# Reading an antibody interface with an MmcQ/YjbR family protein

The starting design is an antibody Fv modelled against an MmcQ/YjbR family DNA-binding protein from Bacteroidales.

Target: MVIFTESLNIEEVRDYCLAKPFVTEDMPFGDGYVTFRIAGKIFCCLPLARGRIVQLKWNPDEFDDVVETYSYVCQAWHWHKRHMIQFDFDESPIPDSVVQMLIDRSYQYVKGRLTKRQKAELGL

Starting design: VH: QVQLVQSGAEVKKPGASVKVSCKASGYIVNYPQIHWVRQAPGQGLEWMGRIFLSHSNTKYAPRLQDRVTMTRDTSTSTVYMELSSLRSEDTAVYYCASSLDGIYYWGQGTTVTVSS VL: DVVMTQSPLSLPVTLGQPASISCKSSQSLLHSNGKTYLNWFQQRPGQSPRRLIYQGSNRAPGVPDRFSGSGSGTDFTLKISRVEAEDVGVYYCLQTLEEPWLFGQGTRLEIK

This is the structural model for those sequences.
């Protein structure tokens, strides 16, 4: 049995993103911003210099629902309103499974919006 | 630098309302949550509630929920706390506070005095 | 609601000696994510509070290592290994596991 003294840290969030199919990582904004992409499109950003914040690309039609369901989820700063959400998983009591589920939804949203050509090139 | 700057001191009569502002500045303009905490003279800290700057999700302390309203103005990165039907026991220093990058930032405090 | 109880409420200390402050919660502050949502704040005379400890035992940035937090579940302790004159003030614990947030009553630390 794994000892329950471990919880998600920022490196584990990074590894979780990288383990998804076709994901690449880069630092386009400098100063400890790490972005995760599928076919060049961002689904997750970790502003590492700014605590334990996770920023996720989001379906704007679902923005109101997610912020109502999870009080710790809000509009991501520096991004177009309603198109990115964020949360601080160290400051807010968020289950690790919810962190992973929000990342999954973001990844699936961006993957689903790839062009037919992009999907074919990835074997999707 | 991240800063929370509050409006100046207020003197009010019982039954009036007060509206205190808290302007966020620095490298982040959409704090995850802005909390309001008050401290009556010689007393401890009392959490009043919180609001997000980026959207209007609010939560109020049950003891105050009938009299407190929190609002925001995204164009000026400012949140407001309004307390109505003031009583002498509402005399306190009112703080706004937020957490960013593991650091808890507090405004300088706003003294509200309620006296007849 | 998760109620917080501090002891002692007044703590006179000799300079250079250790100090210890207790905080008890009415429910466990351990979340299913393995983190404990207990914070310690310091309020020096005439100043806004500042955070010393988060998640039960983690020192906030810039906090001297003479401050340490310990405990789990419902029982928590803030320790100052060697009290300095600048440590005069009121210390509060705060639970952030659930809303409404509730502070302890405060512990006033004074130099004898």
């Amino acid at each position: 049995m794994v000892i329950f003294t471990e919880s998600l840290n920022i490196e584990e969030v990074r590894d979780y993103c990288l383990a998804k199919p076709f994901v690449t990582e880069d630092m386009p904004f400098g100063d400890g911003y790490v972005t995760f992409r599928i076919a060049g499109k961002i689904f997750c950003c970790l502003p590492l210099a700014r605590g334990r914040i996770v920023q996720l690309k989001w379906n704007p039609d679902e923005f109101d629902d997610v912020v109502e369901t999870y009080s710790y989820v809000c509009q991501a700063w520096h991004w177009h309103k309603r198109h990115m959400i964020q949360f601080d998983f160290d400051e807010s009591p968020i289950p690790d499974s919810v962190v992973q589920m929000l990342i999954d939804r973001s990844y699936q949203y961006v993957k689903g919006r790839l062009t037919k050509r992009q999907k074919a090139e990835l074997g999707l | 630098q991240v800063q929370l700057v509050q409006s100046g001191a207020e003197v009010k009569k019982p039954g009036a309302s007060v509206k205190v502002s808290c302007k966020a500045s620095g490298y982040i303009v959409n704090y995850p949550q802005i909390h309001w905490v008050r401290q009556a003279p010689g007393q401890g800290l009392e959490w009043m509630g919180r609001i997000f700057l980026s959207h209007s999700n609010t939560k109020y302390a049950p003891r105050l929920q009938d009299r407190v309203t929190m609002t925001r103005d995204t164009s000026t990165s400012t949140v407001y706390m309004e307390l109505s039907s003031l009583r002498s026991e509402d005399t306190a220093v009112y703080y706004c506070a937020s957490s960013l990058d593991g650091i808890y930032y507090w405004g300088q405090g706003t003294t509200v005095t309620v006296s007849s | 609601d998760v109620v917080m109880t501090q002891s002692p409420l007044s703590l006179p200390v000799t300079l250079g000696q250790p100090a210890s402050i207790s905080c008890k919660s009415s429910q466990s502050l351990l979340h299913s994510n393995g983190k404990t949502y207990l914070n310690w704040f310091q309020q020096r005379p005439g100043q806004s509070p500042r955070r010393l400890i988060y998640q039960g035992s983690n020192r906030a940035p810039g906090v001297p290592d003479r401050f340490s937090g310990s405990g789990s579940g419902t029982d928590f302790t803030l320790k100052i290994s060697r009290v300095e004159a600048e440590d005069v003030g009121v210390y509060y614990c705060l639970q952030t596991l659930e809303e409404p947030w509730l502070f302890g009553q405060g512990t006033r630390l004074e130099i004898k």

Numbering runs sequentially along each chain. The VL CDR-L1 loop lies along target residues 89–95, while VL R51 forms a salt bridge with target E91. VH CDR-H2 meets target V67 and residues 71–75, and CDR-H3 reaches target R50 and E91.

All structures and binding outcomes here are computed, not measured. Each variant is built on the incumbent, the best design so far.

## VH R50K and VH G102S

Q: What would you anticipate for binding from VH R50K with VH G102S?

A: A predicted decline. VH R50 (CDR-H2) only grazes target S71, and VH G102 (CDR-H3) only grazes target E91. The variant has no reliable pose, which such slight contacts do not explain.

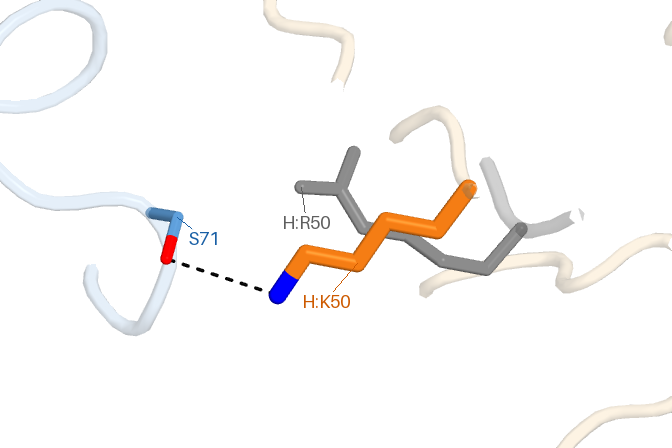
VH R50K near target S71, with the old side chain gray, the new one orange and target residues blue. Here and below, any dashes link polar atoms that lie close in one sampled model; the text counts only contacts that most of the models share.

## VH D101E and VL Y37Q

Q: True or false: with VH D101E and VL Y37Q, predicted binding falls below the incumbent's.

A: True, and the pose becomes uncertain. VH D101 (CDR-H3) rests against target R50. VL Y37 (CDR-L1) covers target S92 and P93 and hydrogen-bonds to the S92 backbone. Glutamate keeps the charge, whereas glutamine gives up the ring, perhaps the costlier change.

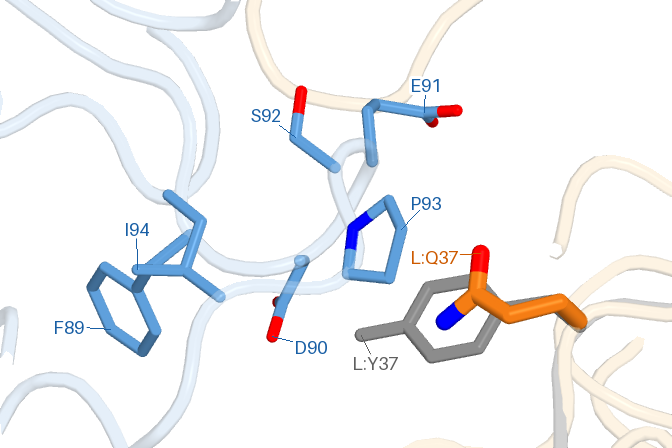
VL Y37Q, overlaid on the incumbent's pose, beside target F89–I94.

## VH G102Y and VL H31F

Q: Could you say whether VH G102Y with VL H31F is favourable?

A: Yes, it is predicted to be, and this variant becomes the incumbent. Where glycine offered little, VH Y102 lies against target R52 and hydrogen-bonds to it and to target D90. VL F31 (CDR-L1) keeps histidine's contacts with target P93, I94 and P95, a nonpolar patch suited to phenylalanine. Either replacement, or both, may supply the gain.

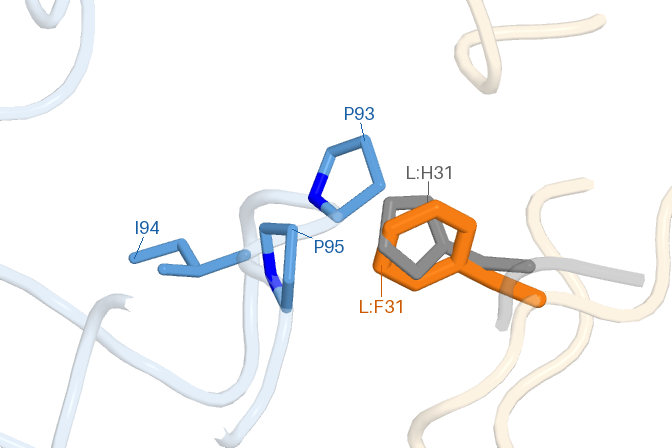
VL H31F beside target P93, I94 and P95.

## VL N33H and VL Q55Y

Q: How does the variant with VL N33H and VL Q55Y fare against the incumbent?

A: Far worse in the prediction, with no dependable pose. VL N33 (CDR-L1) now brushes several target residues, including S7 and I94, while VL Q55 (CDR-L2) hydrogen-bonds to target D90's backbone and side chain. Rings may crowd these sites or disrupt that bonding.

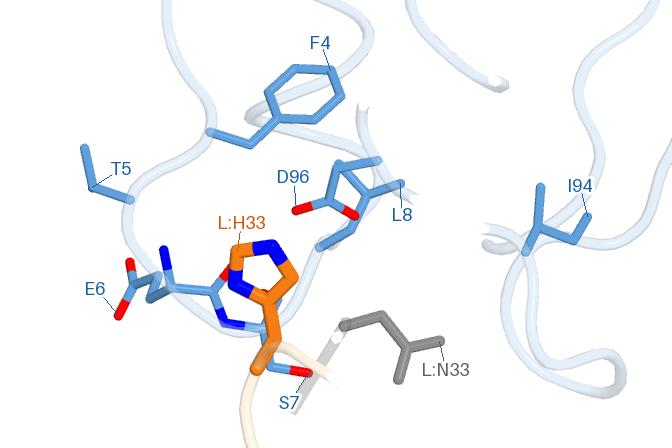
VL N33H, overlaid on the incumbent's pose, near target F4–L8, I94 and D96.

## VH Q33A and VL G34E

Q: What would you expect from VH Q33A with VL G34E?

A: Essentially no predicted change, so the incumbent stays. Alanine at VH 33 (CDR-H1) loses a faint contact with target S71. VL E34 (CDR-L1) settles against target E6 and S7, where glycine only skimmed S7, but VL K35 loses its hydrogen bond to target L8's backbone. These effects may cancel.

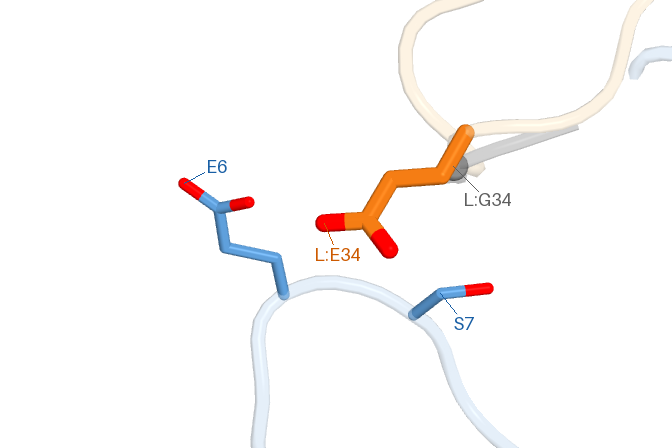
VL G34E beside target E6 and S7.

## VH Y27F and VH Y31R

Q: True or false: VH Y27F with VH Y31R lowers predicted binding.

A: True. Both sit in CDR-H1. Neither ring at VH 27 holds a steady target contact here. VH Y31 grazes target C74 and Q86, and arginine grazes only C74. That small difference hardly explains the decline.

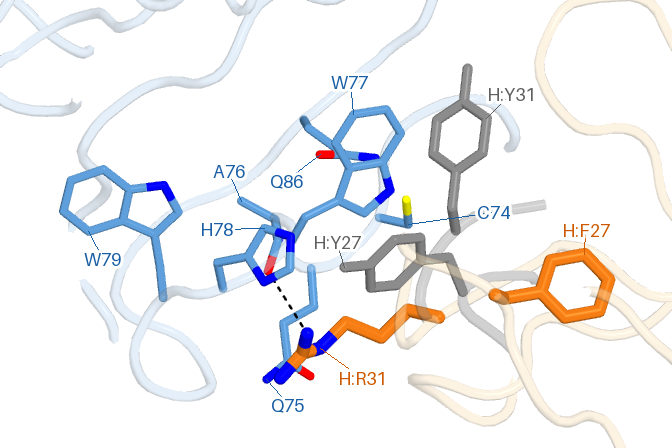
VH Y31R and VH Y27F near target C74–W79 and Q86.

## VH F52N and VH D101G

Q: Is VH F52N with VH D101G a favourable change?

A: Yes, by prediction, making this the new incumbent. In CDR-H2, VH N52 trades phenylalanine's packing on target S71 and C74 for a hydrogen bond to target V73's backbone. VH G101 surrenders salt bridges to target R50 and R52. Nearby, VH S54 gains contacts with target C74 and Q75, so smaller residues may let the loops settle better.

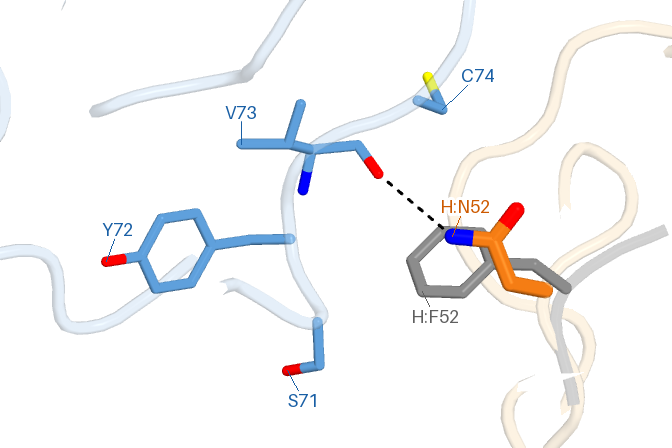
VH F52N beside target S71–C74.

## VH P32G and VL G34H

Q: How does VH P32G with VL G34H compare with the incumbent?

A: It is predicted to fare better and takes over. VH G32 (CDR-H1) loosens proline's contact with target C74, while VL H34 adds packing against target E6 and S7. VH N57 also gains a hydrogen bond to target E68's backbone. Histidine may suit the acidic E6 better than glutamate does, though the accompanying replacements differ.

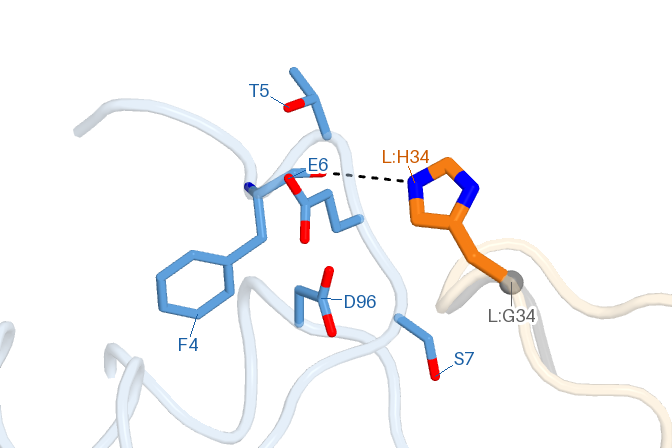
VL G34H near target F4–S7 and D96.

## VH Y27F and VL L97M

Q: What outcome would you anticipate from VH Y27F with VL L97M?

A: A predicted decline. VH Y27 now lies against target H78, and phenylalanine adds target R50 and W77. VL 97 (CDR-L3) just brushes target P93 with either side chain. VH S99 loses its packing on target E91, but the contacts offer no clear cause.

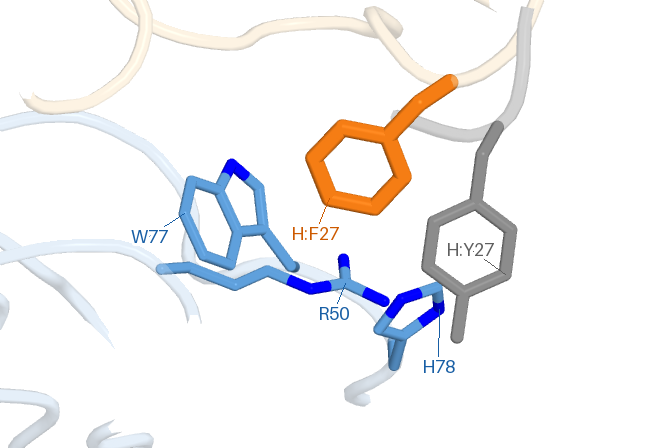
VH Y27F beside target R50, W77 and H78.

## VH N52H and VL Y37R

Q: True or false: with VH N52H and VL Y37R, expected binding drops below the incumbent's.

A: True, and by a wide margin, with no reliable pose. VH N52 now only skims target S71, V73 and C74, whereas VL Y37 still grips target S92 and P93. Flexible, charged arginine is probably a poor substitute for a ring against proline, although histidine may contribute.

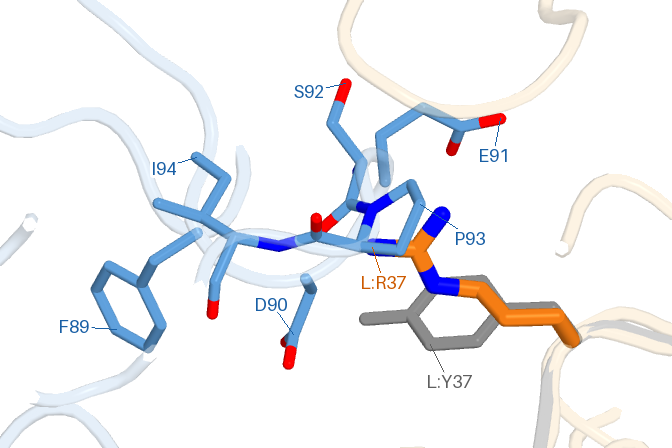
VL Y37R, overlaid on the incumbent's pose, beside target F89–I94.

## VH L100F and VL Y37L

Q: Would you call VH L100F with VL Y37L favourable?

A: No, it is predicted to be strongly unfavourable, and the pose is unresolved. VH L100 (CDR-H3) rests on target W77. Leucine at VL 37 is hydrophobic but cannot make tyrosine's hydrogen bond to target S92's backbone, suggesting that nonpolar bulk alone is insufficient there.

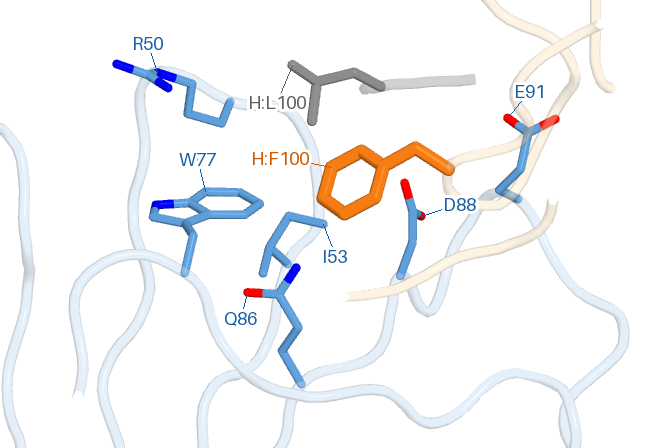
VH L100F, overlaid on the incumbent's pose, near target R50, W77, D88 and E91.

## VH R50I and VH S99R

Q: How does VH R50I with VH S99R fare?

A: About equally in the model, so neither is kept. VH I50 loses the faint touch on target S71. VH R99 (CDR-H3) retains serine's packing on target E91 and adds a salt bridge to target D88. Lost contacts elsewhere, with target E68 and L8, may offset this.

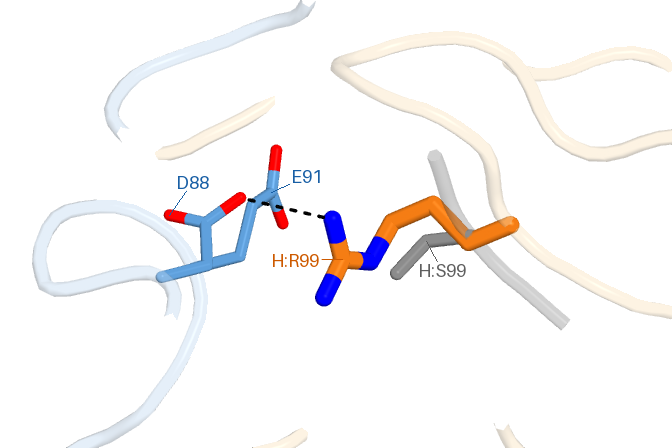
VH S99R beside target D88 and E91.

## VH G101Y and VL L97M

Q: What would you expect from VH G101Y with VL L97M?

A: A predicted decline. Where glycine makes only glancing contacts, VH Y101 hydrogen-bonds to target R50 and presses against it and target W77. VL M97 still just brushes target P93. Added contacts do not explain a decline; methionine, common to two declining variants, is also suspect.

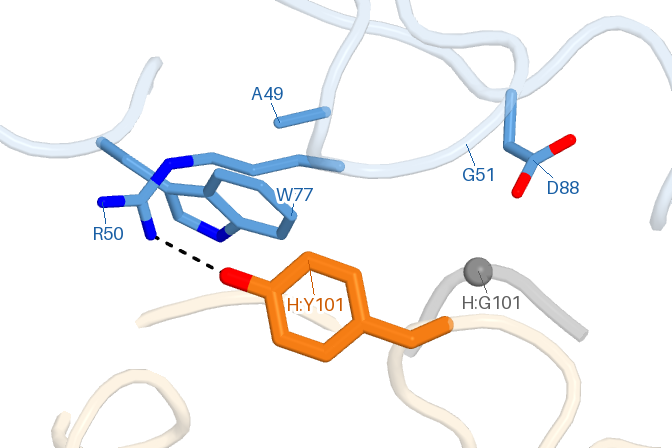
VH G101Y near target A49–G51, W77 and D88.

## VH G32A and VL Q55N

Q: True or false: VH G32A with VL Q55N weakens predicted binding.

A: True, and greatly. VH A32 loses a faint contact with target C74. VL N55 keeps the hydrogen bond to target D90's backbone but loses the one to its side chain. Glutamine's extra reach may matter, though alanine could also constrain CDR-H1.

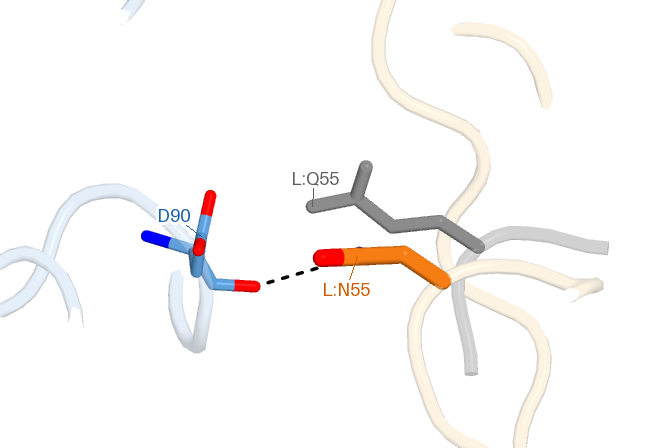
VL Q55N beside target D90.

## VH S99Y and VH L100F

Q: Could you say whether VH S99Y with VH L100F is favourable?

A: It is predicted to be neutral, and the incumbent stands. VH Y99 keeps target E91 and adds packing and a hydrogen bond with target D88. VH F100 keeps target W77 and adds target R50, while VH Y102 loses its packing on target D90. Tolerance of VH F100 here points to VL Y37L as the likelier cause of that earlier steep drop.

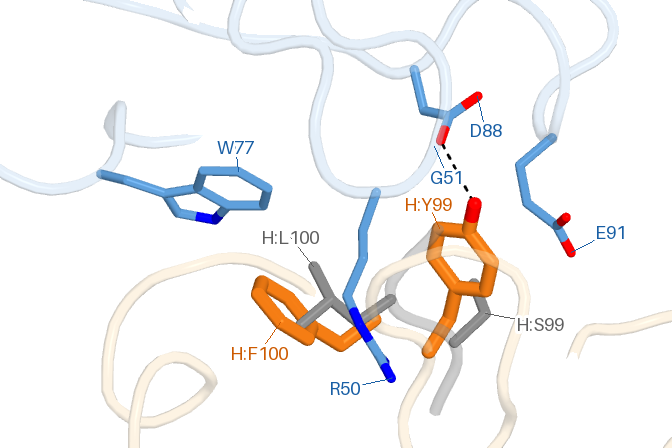
VH S99Y and VH L100F near target R50, G51, W77, D88 and E91.

## The resulting design

The best design overall carries VH P32G, F52N, D101G and G102Y with VL H31F and G34H. It is predicted to bind far better than the start, with moderate confidence in the interface.

Final design: VH: QVQLVQSGAEVKKPGASVKVSCKASGYIVNYGQIHWVRQAPGQGLEWMGRINLSHSNTKYAPRLQDRVTMTRDTSTSTVYMELSSLRSEDTAVYYCASSLGYIYYWGQGTTVTVSS VL: DVVMTQSPLSLPVTLGQPASISCKSSQSLLFSNHKTYLNWFQQRPGQSPRRLIYQGSNRAPGVPDRFSGSGSGTDFTLKISRVEAEDVGVYYCLQTLEEPWLFGQGTRLEIK

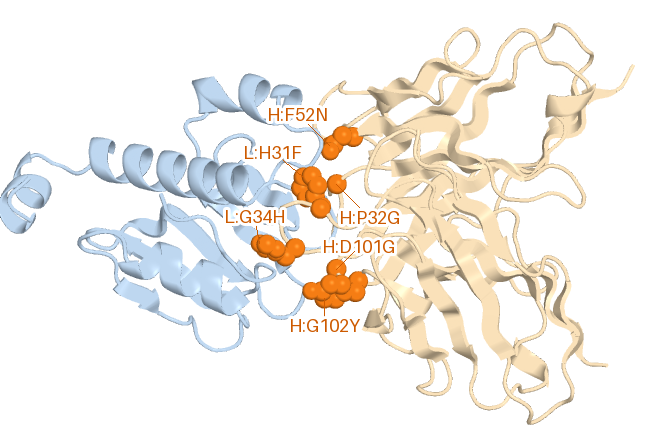
The whole final complex, with the target pale blue, the binder pale orange and side chains that differ from the start as orange spheres.

## What this target wants

The predictions favour a firm hold on target residues 89–95: aromatic VL F31 and Y37 against the P93 region, positive VL K35 and R51 opposite target D90 and E91, and VL Q55 hydrogen-bonding to D90. VH Y102 spans target R52 and D90, and VL H34 covers target E6 and S7.

Along target residues 67–75, they favour polar backbone partners at VH S54, H55 and N57, with compact asparagine at VH 52. Glycine suits VH 32 and 101, and a hydrophobic VH 100 meets target W77.

Avoid replacing VL Y37 or Q55, since every such variant loses predicted binding. VH Y27F and VL L97M also appear only in declines, and larger side chains reaching target D88 from VH 99 bring no net gain. Because all replacements come in pairs, these individual preferences remain inferences.